The target is phospholipase C from Acetobacteraceae.

Target sequence: MTSLFDFAQTNRQWEASLPRTDSYLADTRKSCTLPKPVVPARQTMPKQEAGQRPARALPYVLHANRLSHGALELANEGTQGAVLRIRDGYTARHYTLAAGQRLSVPLEAKAGQPLTVHGPNGFFRAFYGQDLPECRLRYDPAQSSVFLSLLHAGQAPRMLRIEDGYTHARHTVTVPPDAETATSWLLAASDNWYDLAVYDAHDGTLLMQFAGHMENGKPSRTDPHMGR

Starting minibinder sequence: HLELIFVMKEQALIDTDQELRVGDQVQLTFVLKNGDELIVDGVVSWKFRHEKGIYQVDFDNPDEQGLDPNDVERVKEVRVRH

In silico complex, binder last:
Amino acid sequence: MTSLFDFAQTNRQWEASLPRTDSYLADTRKSCTLPKPVVPARQTMPKQEAGQRPARALPYVLHANRLSHGALELANEGTQGAVLRIRDGYTARHYTLAAGQRLSVPLEAKAGQPLTVHGPNGFFRAFYGQDLPECRLRYDPAQSSVFLSLLHAGQAPRMLRIEDGYTHARHTVTVPPDAETATSWLLAASDNWYDLAVYDAHDGTLLMQFAGHMENGKPSRTDPHMGR
Amino acid sequence: HLELIFVMKEQALIDTDQELRVGDQVQLTFVLKNGDELIVDGVVSWKFRHEKGIYQVDFDNPDEQGLDPNDVERVKEVRVRH
């Protein structure tokens, strides 16, 4: 099996054509198969271990944070462009984020419809409902950690329960009005994979979800759950 | 049901009722904006846990497969290879 992680060889054409739509003009190809050349005796790296495999470092460092004023802030702090799909109810939109690009996407917040974001390599965000605390995820690869920063503009403190689906760590946190509260989540035991679910601590309602992989520029391992 | 969520030079996300497993070797048949079809080989590398039916397919040898993501209109078929 051939891995597709040759990102550092710098597809300059790819980055140069953003925003660039990657409208790099090439032959239009008909319904033909582009088979690999036949190579005598081929080796892939067979892997017999339970569930996990080595994974190369990926060139994306992605963010999607819902802001209190009804916008979704997207960012790519990595070295190659990436695509995110935003689904706001039944409407889906796709955004290509160049390396270093930030976008603010206005939301048509619709009652009863979730807002979801899908991206490469397990990147996932979800926001359920209307009256959510502002929550921003920040990566800290030097400490193998992510932080959630929470800001609540309501009149009373809001109690949240946050759980990581990989490590089963959980925090109950009280977010006072007008004060930013941060929680830290260690990821070393899950090979820098995270799956943080934020619940209302009072009634157990799922409010938000943050899943993905924190990249540190070094090889890692695939999802410990193997997509179960 | 089969829908292309997005495509990049090296991978695609798809939404399908077809049951796939991480590690499956697959062929994707893309329909291009000009109506032509392109078959791309790859491997299922991710299955999203939070929304059933969403998979990532990493392309084999993406520099050699000739896919320009901007030319792609949709995916019409996913076929698991033997």

All structures and effects on binding described here were computed rather than measured.

With H50I, the binder's predicted hold on the target loosened sharply. The loop histidine had rested against target F124 and Q209 while hydrogen bonding to D195 and Q209. Isoleucine kept the packing but could not make those bonds, and the binder docked differently, suggesting that this site needed a polar side chain.

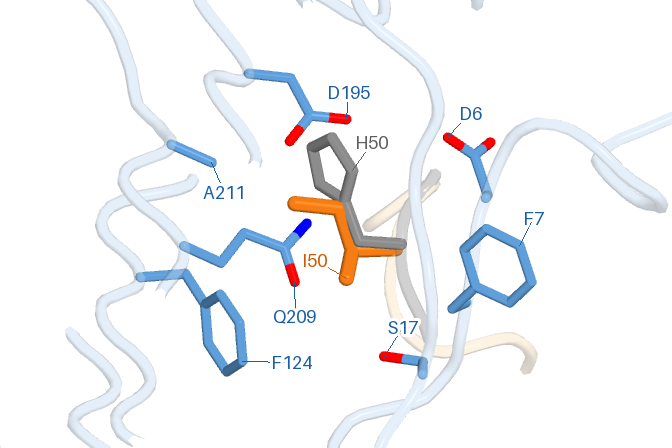
H50I beside target F124, D195 and Q209, with the old binder laid onto the new pose, the old side chain gray, the new one orange and target residues blue. Each close-up shows one of several predicted models, with close polar atoms joined by dashes; some don't hold up in repeat predictions, and the text doesn't count them.

Upon F48L, again in the starting sequence, the modelled complex formed less readily. The phenylalanine, in the same loop, had lain across target H118, G122 and F124, whereas leucine reached only F124. Binder R49 gained contact with target H225, apparently without making up the difference.

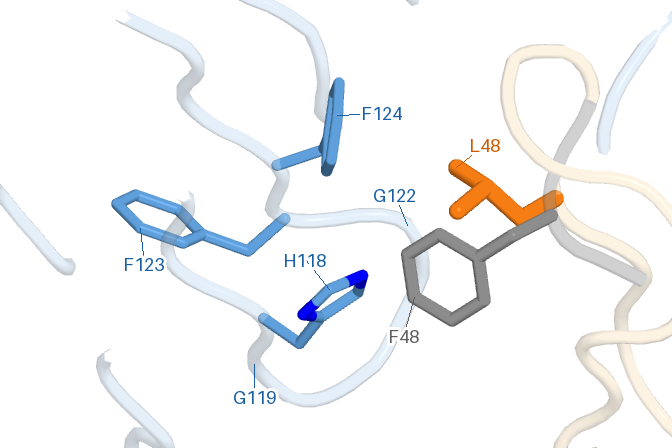
F48L with target H118, G122 and F124.

When introduced into the binder's fourth strand, W46H improved predicted binding. Histidine retained tryptophan's packing against target G122, W193 and D223 and added a hydrogen bond to D223, so the smaller, more polar ring probably suited that acidic neighbour. As the binder shifted, its F6 also reached target H94, and its E10 reached target R56 and L58. This design became the parent sequence.

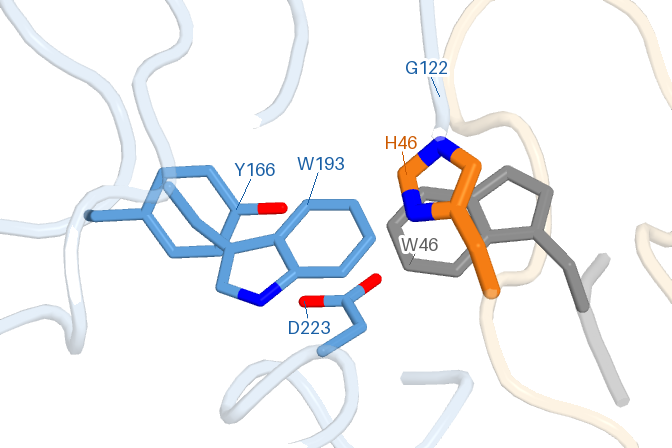
W46H with target G122, W193 and D223.

Predicted binding dropped with F48W. Tryptophan kept the phenylalanine's partners and added a hydrogen bond to the backbone of target F123. However, binder E10 lost target R56 and L58, and binder V22 lost target D223, so accommodating the larger ring may have cost more than it returned.

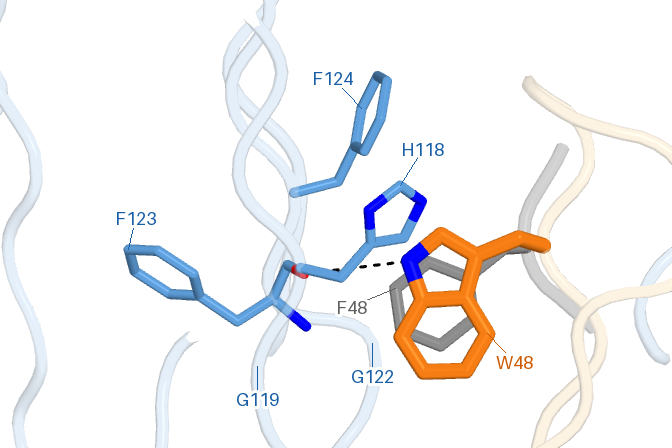
F48W with target H118, G122, F123 and F124.

R49F was strongly detrimental to predicted binding. The loop arginine had formed a salt bridge with target D195 and had both hydrogen bonded and packed against target H225. Phenylalanine found no lasting partner, and binder F6, E10 and V22 also lost contacts. Removing the positive charge beside D195 was the likely cause.

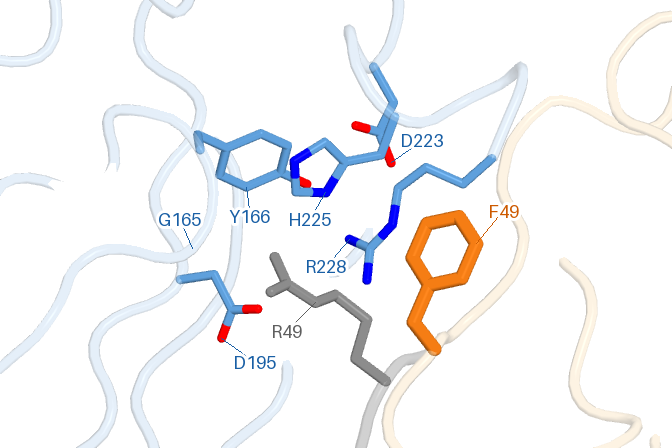
R49F with target D195, D223 and H225.

In the F59Y design, the computed interaction was essentially unaffected. This fifth-strand position had hydrogen bonded to target R56 through its backbone, and tyrosine made no persistent contact. Meanwhile binder E10 traded its hydrogen bond to target Y60 for a salt bridge with R56. The parent sequence was retained.

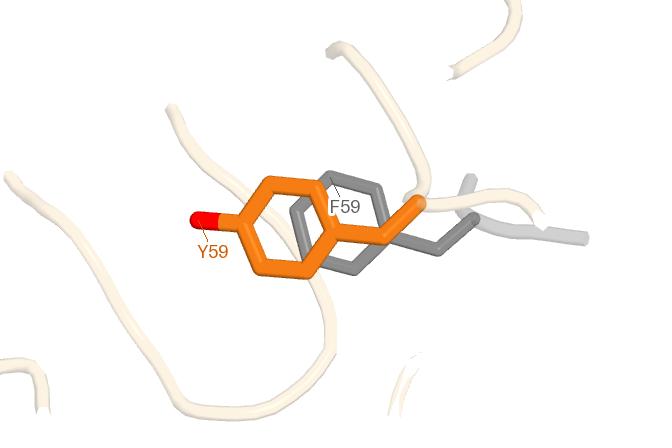
F59Y, with no target residue close enough to be drawn.

With F6N, the binder's modelled grip loosened. In the first strand, phenylalanine had covered target V83, H94, G119 and P120. Asparagine still touched V83 and hydrogen bonded to its backbone and to H94, but gave up G119 and P120, while binder M8 lost target Y60. This largely nonpolar patch seemed to value coverage over new hydrogen bonds.

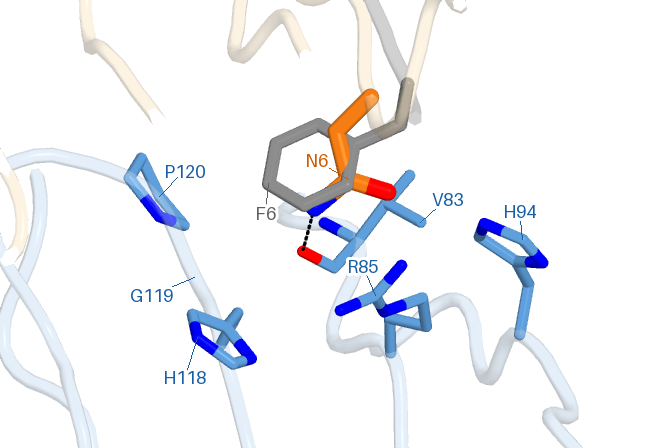
F6N with target V83, H94, G119 and P120.

Upon R49K, the complex was predicted to form less readily. Lysine preserved the salt bridge to target D195 and the hydrogen bond to H225, but no longer packed against H225, and binder E10 and S45 lost contacts. Charge presumably explained why it suffered less than phenylalanine, while arginine's flat guanidinium group may have fitted the histidine better.

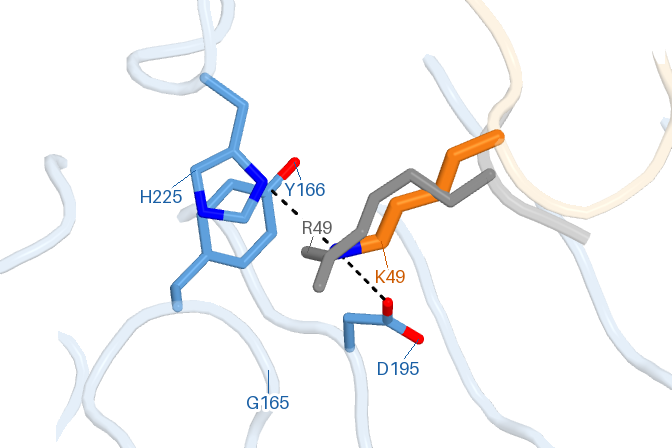
R49K with target D195 and H225.

Introducing F48Y had no appreciable effect on predicted binding. Tyrosine still lay against target H118 and G122, exchanging the F124 contact for hydrogen bonds to the backbone of G119 and G122. Binder Q56 gained a hydrogen bond to target N121, but binder F6 and E10 lost contacts. Gains and losses apparently cancelled, and the mutation was not kept.

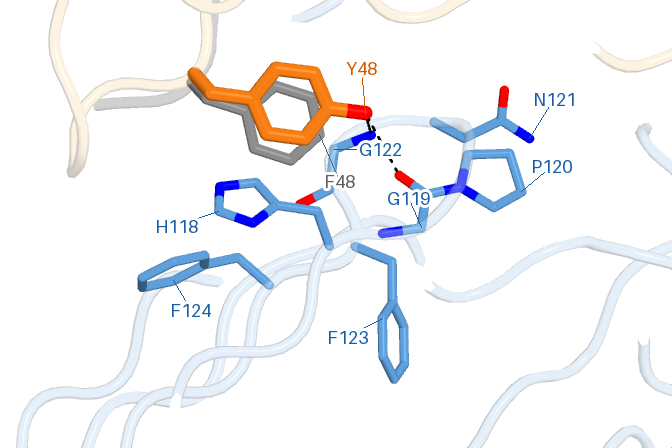
F48Y with target H118, G119, G122 and F124.

Given Q56Y, predicted binding fell steeply. The fifth-strand glutamine had touched target N121 and hydrogen bonded to the backbone of N121 and G122. Tyrosine spread over target G119 through G122 and bonded to both glycines, yet the N121 bond disappeared, as did contacts from binder F6 and E10. The bulky ring may have unsettled the wider interface.

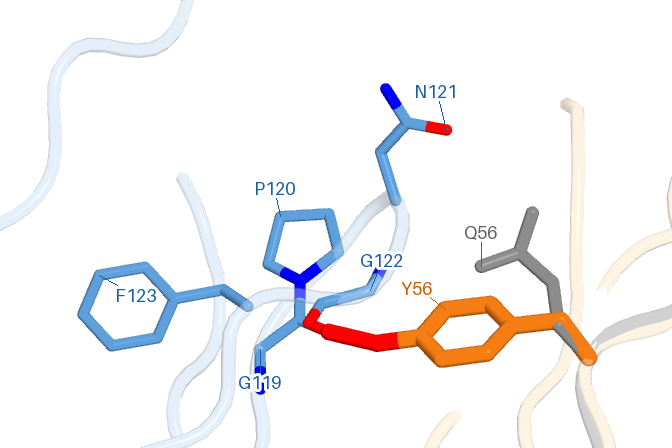
Q56Y beside target G119, P120, N121 and G122, with the old binder laid onto the new pose.

For predicted binding, E10D was beneficial. The loop glutamate had packed against target L58 and P59, hydrogen bonded to Y60 and used its backbone to bond to R56. Aspartate gave up R56 and P59 but kept L58 and the Y60 bond, and now packed against Y60 too. The shorter side chain may have seated the loop more snugly. W46H+E10D became the parent sequence.

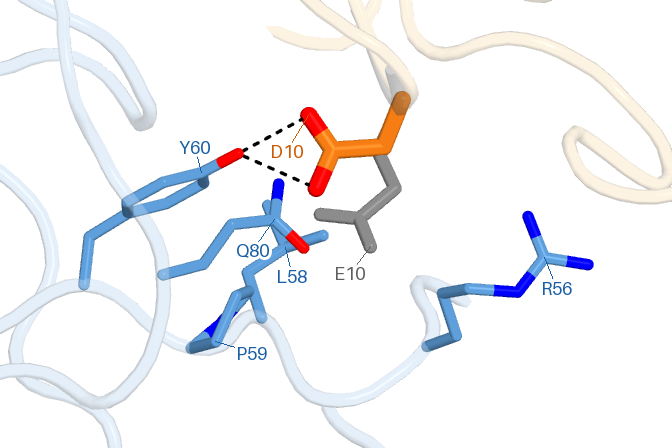
E10D with target R56, L58, P59 and Y60.

In the L13M design, the modelled interaction was strongly disfavoured. Leucine, in the binder's second strand, had only grazed target H118 and G119, whereas methionine packed against both. The pose moved, but the contacts did not explain the loss.

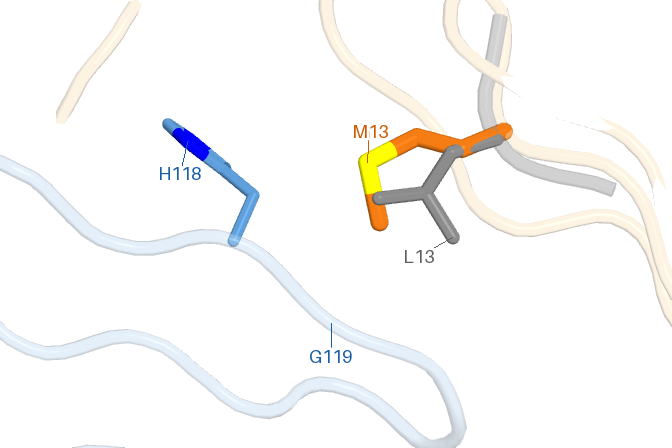
L13M with target H118 and G119.

With F48T, the predicted hold on the target weakened. Threonine merely brushed target F124, where phenylalanine had covered H118, G122 and F124. Binder L13 moved onto target H118, evidently without compensating.

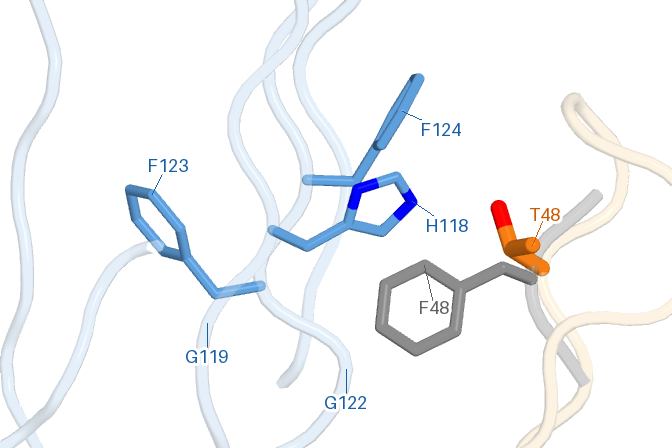
F48T with target H118, G122 and F124.

Upon F48N, the modelled complex formed more readily. Asparagine made only glancing contact with target H118 and F124. Binder L13 packed against H118, and binder E51 lost a salt bridge to target R85 but settled against F124. Since leucine and threonine had also surrendered packing and fared worse, neither size nor polarity alone explained the gain. Asparagine may have favoured a loop shape that repositioned E51. The mutation joined the parent sequence.

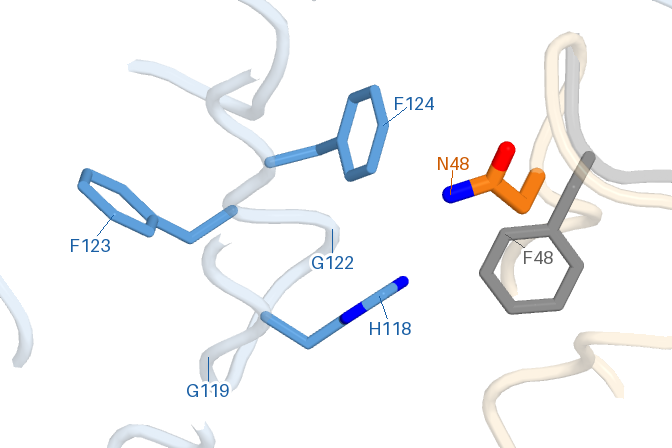
F48N with target H118, G122 and F124.

When introduced into the fourth strand, E37D left predicted binding about the same. Neither acidic side chain made sustained contact with the target, consistent with a position outside the interface. The parent sequence stood.

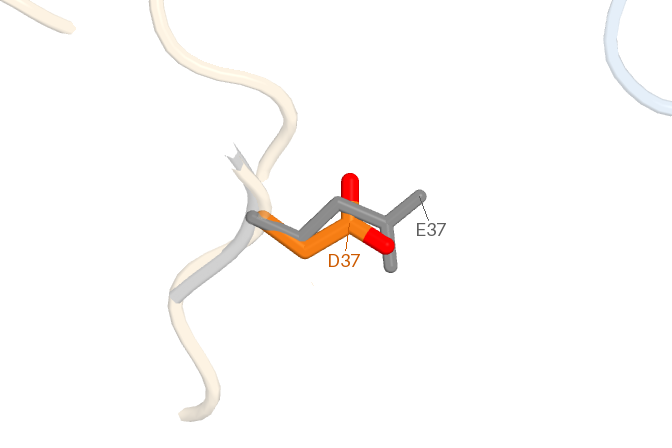
E37D with the old binder laid onto the new pose and no target residue close enough to be drawn.

The best design was therefore E10D+W46H+F48N, whose interface was confidently modelled and whose predicted binding was far better than that of the start.

Final sequence: HLELIFVMKDQALIDTDQELRVGDQVQLTFVLKNGDELIVDGVVSHKNRHEKGIYQVDFDNPDEQGLDPNDVERVKEVRVRH

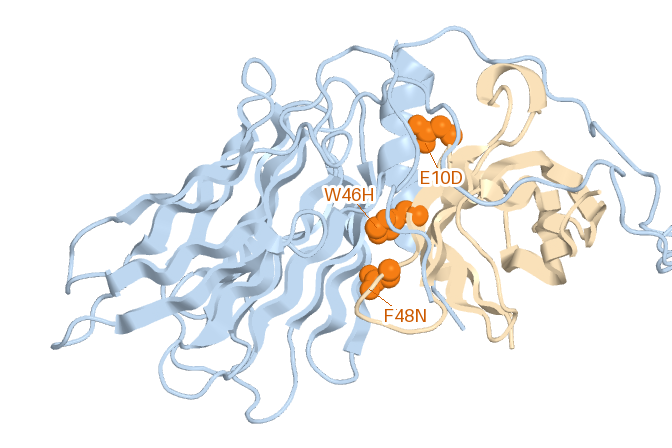
The whole final complex, with the target pale blue, the binder pale orange and the mutated side chains as orange spheres.

For this target, the predictions favoured a polar, partly basic binder surface facing its aspartates: H46 bonding to target D223, R49 pairing with target D195 and lying against H225, and H50 bonding to target D195 and Q209. Hydrophobic replacements at binder positions 49 and 50 were especially costly, and even lysine fell short of arginine. Around target V83 and P120 they favoured nonpolar coverage from binder F6, accompanied by the untested M8. They also preferred a short acidic side chain at binder position 10 beside target Y60, and glutamine at position 56 to read the backbone of target N121 and G122.

At binder position 48, asparagine did best and phenylalanine and tyrosine were comparable, while leucine, threonine and tryptophan were disfavoured. Extra contact was no reliable guide, since tyrosine at 56 and methionine at 13 both touched more of the target and were predicted to bind much less well.